The binder covers a helical patch on serine acetyltransferase from Vibrionaceae, an enzyme of cysteine biosynthesis. The patch is a mostly hydrophobic strip of proline, leucine, isoleucine, methionine and tyrosine, with arginines toward both ends. An 82-residue minibinder lies along it, using its helices 1 and 3.

Target sequence: MIKAIYKVINPSEQLVLFYRLYSWLYNTRITRPLSYLLYMIVRIVYSSDIHPASKIGKGLSIRHHFGIVIGKNAVIGNDVIIYNDVSIGQLNVDDSCMPVIGSNSIIYKGAVIVGNVTLPENTIISANKLVKPS

Starting binder: SDEDVAELMALIMEVFQVYDEYRNGASKEKIIEKLNKIKEKAKKFLEKLKKKEETEDIKMLKLVTKMLIAFIDFLKKFVKSN

Predicted complex (target, then binder):
């Protein structure tokens, strides 16, 4: 009960819960309009853009909820920690390749991870670091 | 009812686009005008759905359309206040 109450009042936990709901709704064509509507509302309320088609494993931890961008089809493993202002997305508008981030990784605030990059398990990305293909 | 799903998706995407224009500096009056137009489209779509045989899919589309209309009203107030 007490842990459930903390999830209700914690914006980072709320963001994760809403992401799980609207990403689940995204997988069925008839509920996809509802998914997009919730995604739009969440984007406005939490100032973070986590695309419903991203593939994020269990145990996602967000610290703090704002400024996060995770693009369509990005792949993130289990038990990853993502800080505020992290961007995970395309390198170029013409290149649909998305990063793959291994389980148990920690991505500190303001880091930018773009393009065809695969980060192994237990990777630590320092604050404000740019990670891109060589 | 593939056509109905597509029509509702298009209405939602129009609202997304209008909000993005607001964030990029479009005038409040222009934004509110566009939101009113989308709201009228959504109301007409809802009336179309009400005339159809009530299936579970139609119930879902009506619900989401009503939620979209309410959200447009909220967004108009949000824009006016900011």
């Amino acid at each position: 009960m007490i842990k459930a109450i903390y999830k209700v009042i914690n914006p980072s936990e709320q963001l994760v819960l809403f992401y799980r709901l609207y990403s689940w709704l995204y997988n069925t064509r008839i509920t996809r309009p509802l998914s997009y509507l919730l995604y739009m509302i969440v984007r406005i309320v939490y100032s973070s853009d986590i695309h419903p088609a991203s593939k994020i494993g269990k145990g996602l931890s967000i610290r703090h909820h704002f400024g996060i961008v995770i693009g369509k089809n990005a792949v993130i493993g289990n038990d990853v920690i993502i800080y505020n202002d992290v961007s995970i997305g395309q390198l170029n508008v013409d290149d649909s390749c998305m990063p793959v981030i291994g389980s148990n990784s920690i991505i500190y605030k303001g880091a930018v991870i773009v393009g065809n990059v695969t980060l192994p398990e237990n990777t630590i990305i320092s604050a404000n670091k740019l990670v891109k293909p060589s | 009812s593939d056509e109905d799903v597509a029509e509702l998706m298009a209405l939602i995407m129009e609202v997304f686009q209008v909000y993005d224009e607001y964030r990029n500096g479009a005038s409040k009056e222009k934004i509110i005008e566009k939101l009113n137009k989308i709201k009228e489209k959504a109301k007409k779509f809802l009336e179309k759905l009400k005339k159809k045989e009530e299936t579970e899919d139609i119930k879902m589309l009506k619900l989401v359309t009503k939620m979209l209309i309410a959200f447009i009203d909220f967004l108009k107030k949000f824009v006016k206040s900011n």

On the target, the strip runs from R29 to I44. All structures and outcomes here are computed predictions, with no experimental check. Each variant makes one swap in the working design, the best binder so far, and is compared with it.

## V15→F

V15→F, in binder helix 1, ranks far lower than the starting design. The valine rests against target M40, whereas the phenylalanine variant cannot be placed reliably on the target. Both side chains are hydrophobic, so the bulk of the ring is the likely problem. Valine stays.

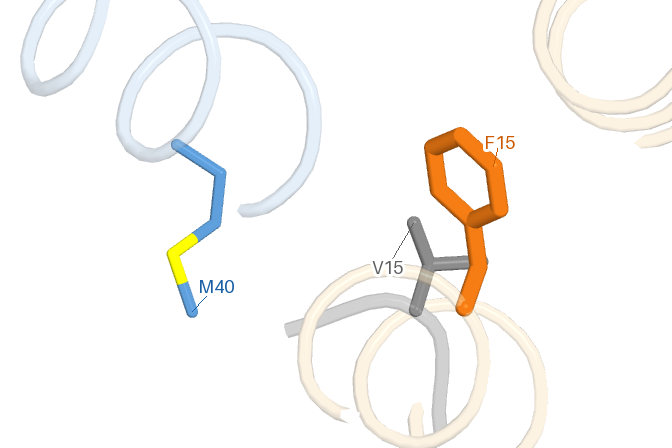
V15→F beside target M40, with the old side chain in gray, the new one in orange and the target in blue. Each close-up shows one of several predicted models, with close polar atoms joined by dashes; some don't hold up in repeat predictions, and the text doesn't count them.

## V64→L

In helix 3, V64→L is predicted to diminish binding sharply and is dropped. The valine sits against target P33 and L34; with leucine, the binder's position becomes uncertain. Leucine is only one carbon larger, but it branches farther from the backbone, which may spoil a close fit.

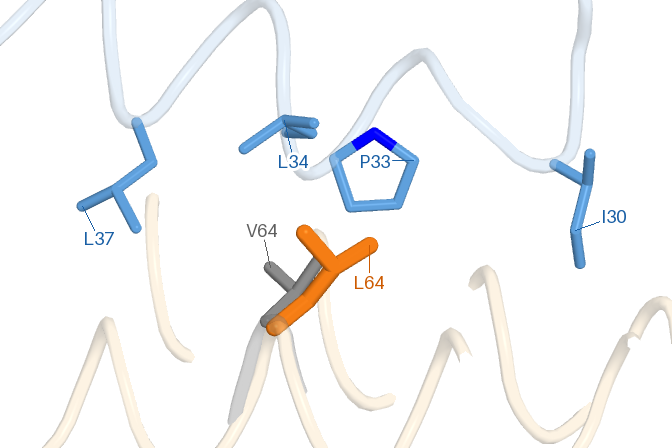
V64→L, overlaid on the earlier design's pose, with target I30, P33, L34 and L37.

## D20→E

D20→E scores below the working design. The helix 1 aspartate forms a salt bridge with target R43. Glutamate keeps the charge, yet no dependable complex emerges, perhaps because the longer, more flexible chain positions its carboxylate less well. Aspartate is retained.

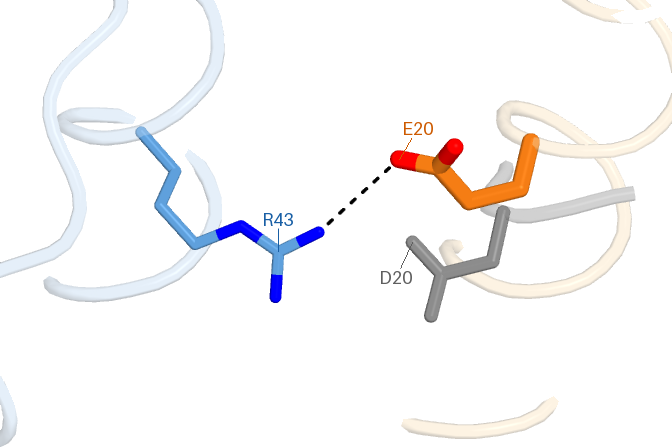
D20→E with target R43.

## Y19→M

Predicted affinity is much lower with Y19→M, so tyrosine remains. This helix 1 residue lies against target I44, and the methionine variant has no well-defined placement. A flexible chain may be a poor substitute for a broad, rigid ring.

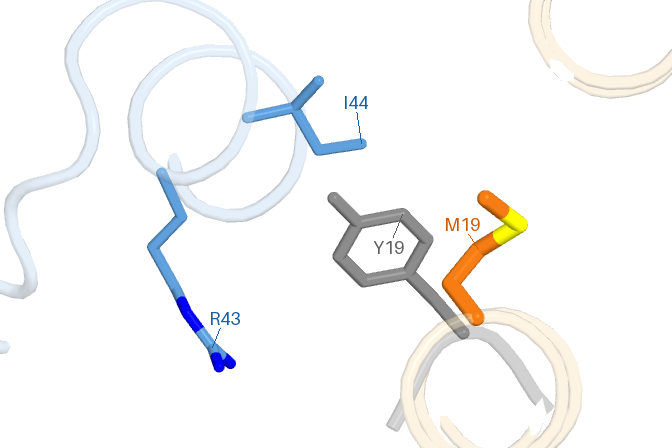
Y19→M near target R43 and I44.

## D20→Y

The D20→Y variant underperforms badly in silico and is set aside. A large neutral ring replaces the carboxylate that pairs with target R43, and the binding geometry is left unresolved. Lost charge may contribute, though glutamate's result suggests that size matters here too.

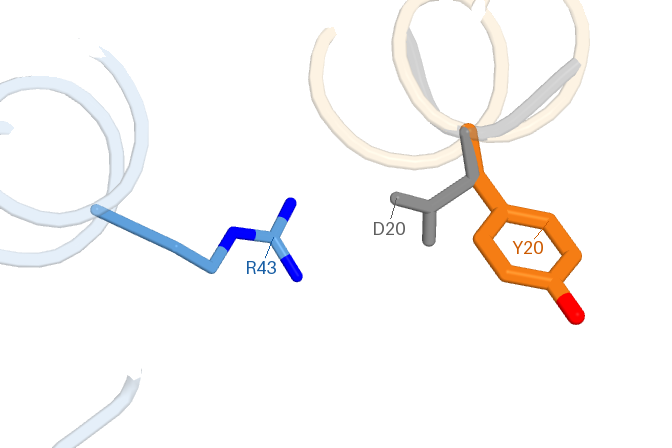
D20→Y, superimposed on the earlier design's pose, beside target R43.

## M67→W

With M67→W in helix 3, the binder scores far below the working design. Methionine nestles against target L34 and L37, while tryptophan yields no trustworthy arrangement. Its rigid double ring probably cannot adapt to these leucines as a slender chain can. The swap is discarded.

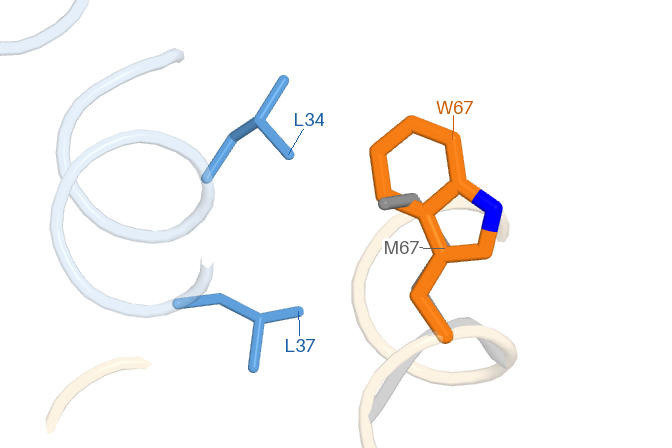
M67→W, laid over the earlier design's pose, with target L34 and L37.

## D2→S

D2→S, at the start of helix 1, is predicted to diminish binding greatly and is not kept. The aspartate both touches target R29 and forms a salt bridge with it. Serine is polar but uncharged, and the binder's placement becomes doubtful, plausibly because the ion pair helps anchor this end.

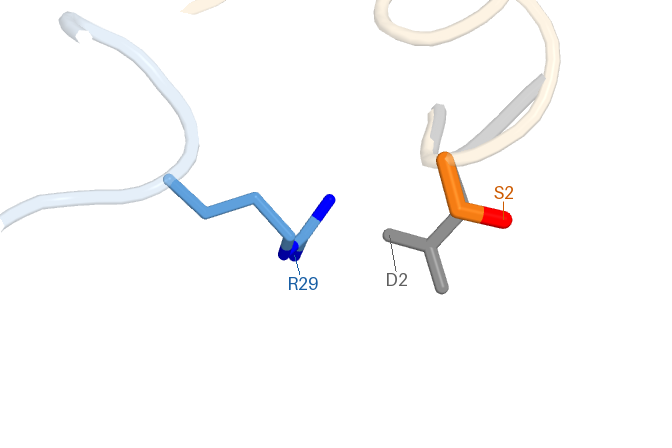
D2→S, overlaid on the earlier design's pose, next to target R29.

## D57→I

D57→I in helix 3 ranks much lower, leaving aspartate in place. The aspartate contacts target I30, so a hydrophobic replacement might seem a natural match. The variant has no reliable docking position, however, and the contacts do not explain the loss.

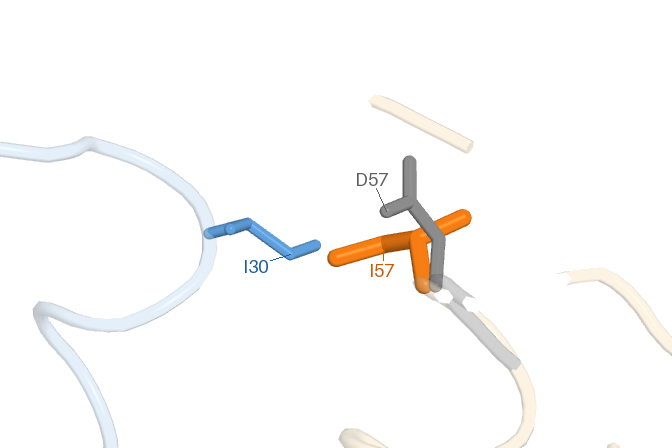
D57→I, superimposed on the earlier design's pose, with target I30.

## M67→Y

M67→Y underperforms in silico by a wide margin and is rejected. Methionine's fit against target L34 and L37 gives way to an uncertain complex. Together with the tryptophan result, this suggests that the spot suits a flexible nonpolar chain better than a bulky aromatic one.

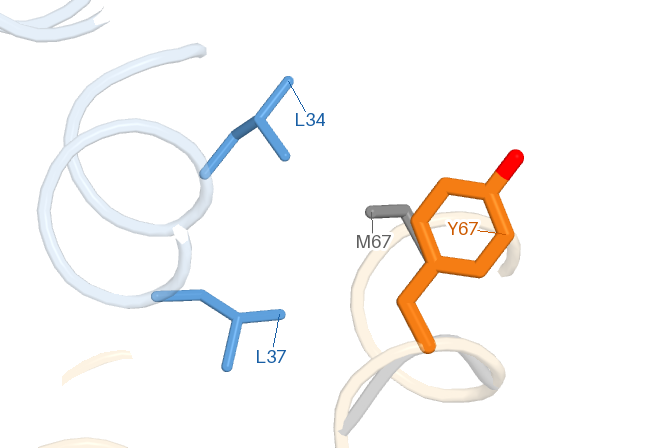
M67→Y, laid over the earlier design's pose, beside target L34 and L37.

## M9→R

Predicted affinity is far lower after M9→R in helix 1, so methionine stays. It lies against target R32, P33 and Y36, whereas the arginine variant finds no clear position. Arginine would bring a charge onto a largely nonpolar surface and could be repelled by target R32.

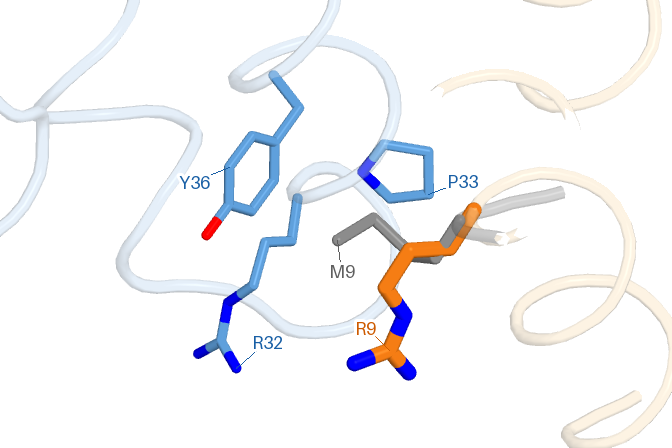
M9→R among target R32, P33 and Y36.

## D2→L

D2→L scores far below the working design and is dropped. Leucine could in principle lean on the aliphatic part of target R29, but it cannot replace aspartate's salt bridge, and no convincing complex results. With polar and nonpolar neutral replacements both faring poorly, the negative charge looks important.

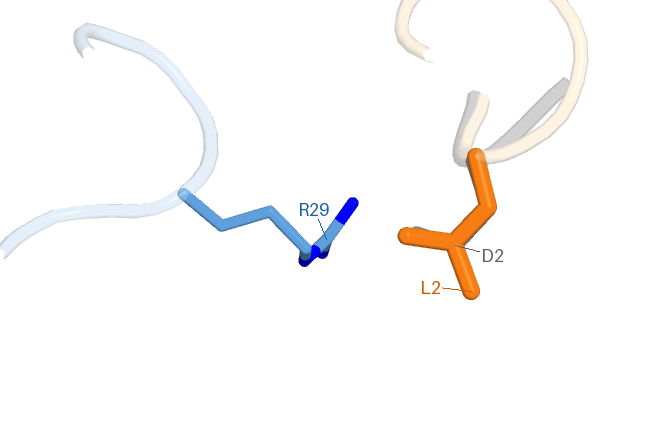
D2→L, overlaid on the earlier design's pose, with target R29.

## F71→Y

The helix 3 swap F71→Y ranks far lower, and the starting binder remains the working design. Phenylalanine sits among target M40, I41 and I44; adding a hydroxyl leaves the binding mode undetermined. Burying a polar group among these nonpolar side chains, without a hydrogen-bond partner, is probably costly.

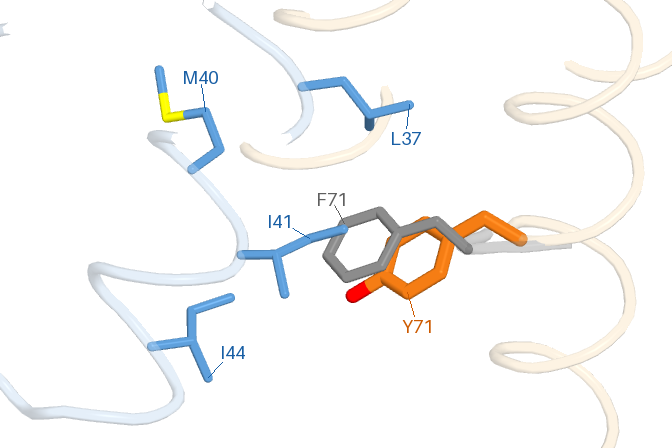
F71→Y with target L37, M40, I41 and I44.

## A6→D

A6→D in helix 1 is predicted to boost binding. Alanine makes no consistent contact with the target, but aspartate forms a salt bridge with target R29. Position 6 lies about one helical turn from binder D2, so both acids can face the same arginine. The gain likely comes from adding an ion pair at the rim without giving up an existing contact. This variant becomes the working design.

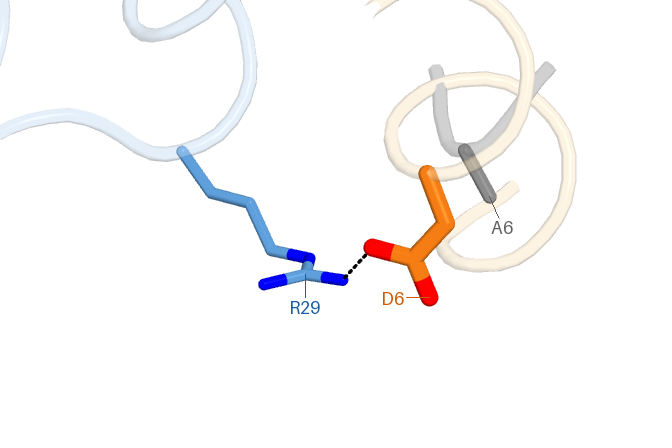
A6→D beside target R29.

## Y19→V

Y19→V scores far below the new working design and is not carried forward. Valine still touches target I44, as tyrosine does, and binder M13 gains a contact with target Y36. Keeping a contact is evidently not enough: the small side chain probably covers less surface. Methionine also fares poorly here, which points to a preference for the ring's size and shape.

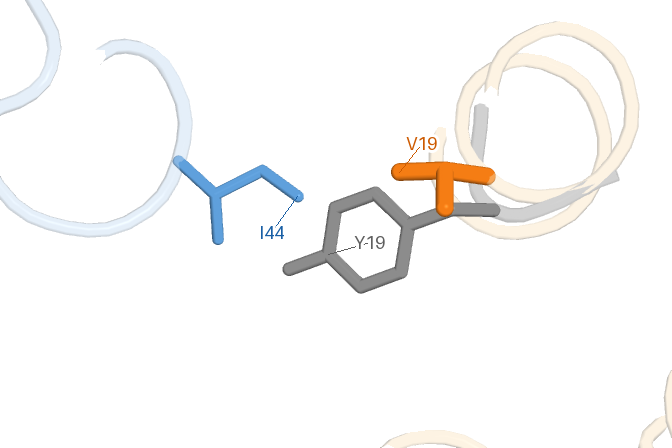
Y19→V next to target I44.

## F16→E

F16→E, in helix 1, outperforms the working design in silico. In that design, which carries D6, the phenylalanine lies against target L37, M40 and I44. Glutamate keeps the M40 contact, rests against and hydrogen-bonds to target Y36, and forms a salt bridge with target R43. Binder M13 also comes into contact with Y36.

Position 16 appears to straddle a boundary, where glutamate's methylenes can cover nonpolar surface while its carboxylate reaches polar partners. The working design now carries A6→D + F16→E.

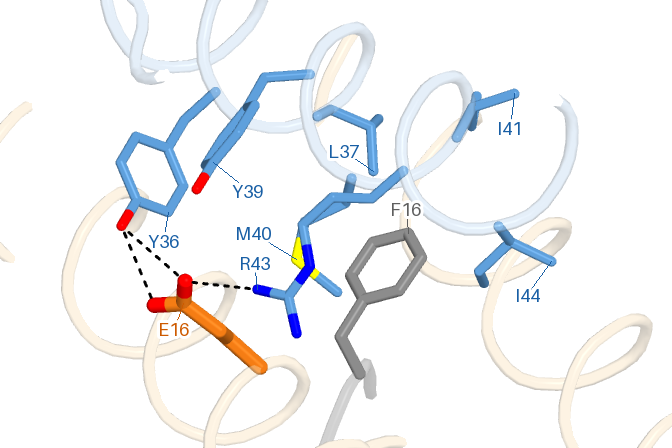
F16→E with target Y36, L37, Y39, M40, I41, R43 and I44.

## M9→Q

M9→Q ranks lower, so methionine is kept. Glutamine preserves the contacts with target P33 and Y36 but loses the one with R32. The effect spreads along helix 1: binder M13 and E16 both lose touch with Y36, and E16's hydrogen bond goes too. As with arginine, a more polar side chain seems less able to seat this part of the helix.

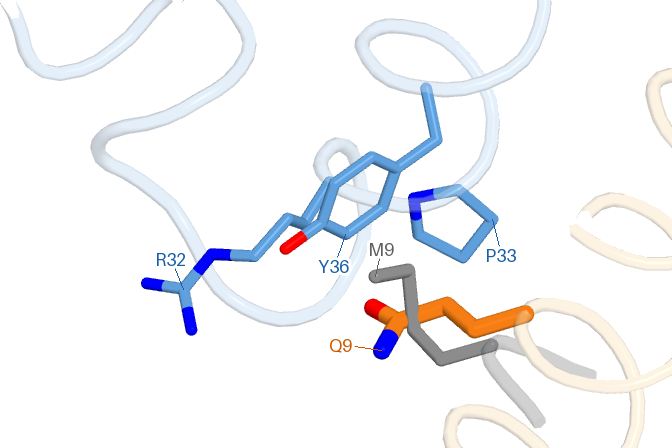
M9→Q near target R32, P33 and Y36.

## I12→V

Predicted affinity is about unchanged with I12→V. In the middle of helix 1, isoleucine contacts target P33, Y36 and L37, while the shorter valine reaches only Y36 and L37. The lost contact may matter little because other binder residues also cover P33. With no clear gain, isoleucine stays.

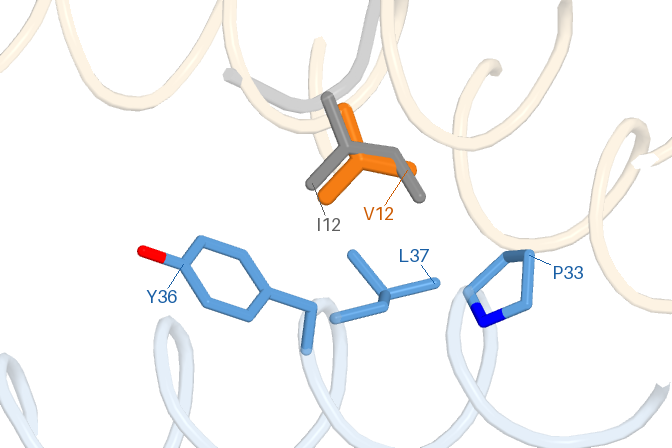
I12→V with target P33, Y36 and L37.

## E16→Q

E16→Q is predicted to diminish binding. Glutamine still touches target M40, but loses the salt bridge to R43 and both the hydrogen bond and the packing with Y36. Because the two side chains are nearly the same size, the comparison suggests that glutamate's advantage comes from its charged carboxylate. Glutamate is retained.

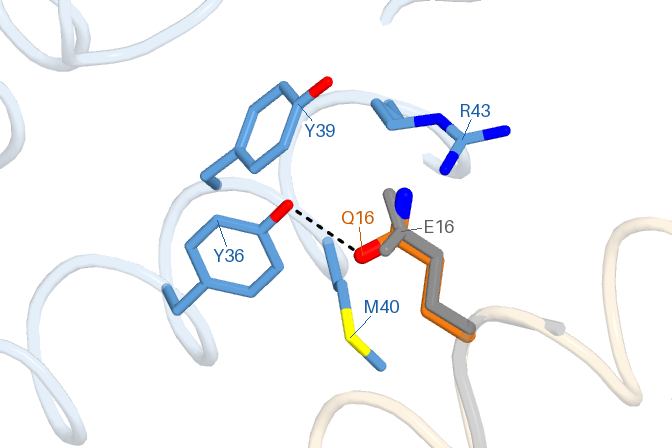
E16→Q beside target Y36, Y39, M40 and R43.

## F78→L

F78→L, late in helix 3, scores about level with the working design. Phenylalanine touches target I44, whereas leucine makes no lasting contact. The interaction seems dispensable, perhaps because binder Y19 and F71 also cover I44. The swap is not adopted.

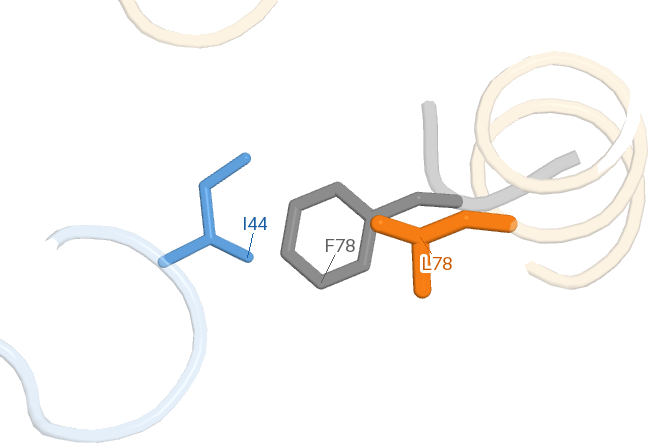
F78→L near target I44.

## The resulting design and its interface

The best design overall carries A6→D + F16→E. It ranks far higher than the starting binder, and its interface is predicted with confidence.

Final binder: SDEDVDELMALIMEVEQVYDEYRNGASKEKIIEKLNKIKEKAKKFLEKLKKKEETEDIKMLKLVTKMLIAFIDFLKKFVKSN

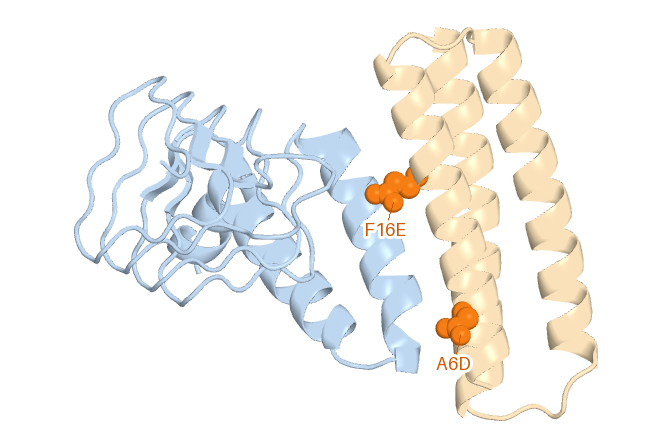
The whole final complex, with the target in pale blue, the binder in pale orange and the side chains from A6→D + F16→E as orange spheres.

The predictions favor a hydrophobic center flanked by acidic side chains. At one end, binder D2 and D6 pair with target R29. At the other, binder E16 and D20 pair with target R43, and E16 also hydrogen-bonds to target Y36. Every neutral alternative tried at binder positions 2, 16 and 20 ranks lower, and position 20 prefers aspartate even over glutamate. Binder R23 lies close to the like-charged target R43, but no variant tests whether that matters.

Between these ends, the predictions favor closely fitted side chains on the binder: methionine at 9 and 67, compact valine at 15 and 64, tyrosine at 19, and phenylalanine at 71 against target L37, M40, I41 and I44. Binder positions 12 and 78 tolerate somewhat smaller hydrophobic residues, while 57 prefers aspartate to isoleucine for unclear reasons.

Many of the unfavorable swaps were tried only in the starting binder and gave no dependable structure, so their causes remain inferences. With that limit, the predictions advise against extra bulk at binder positions 15, 64 and 67, added polarity at 9 and 71, removal of the ring at 19, and loss of the negative charges facing target R29 and R43.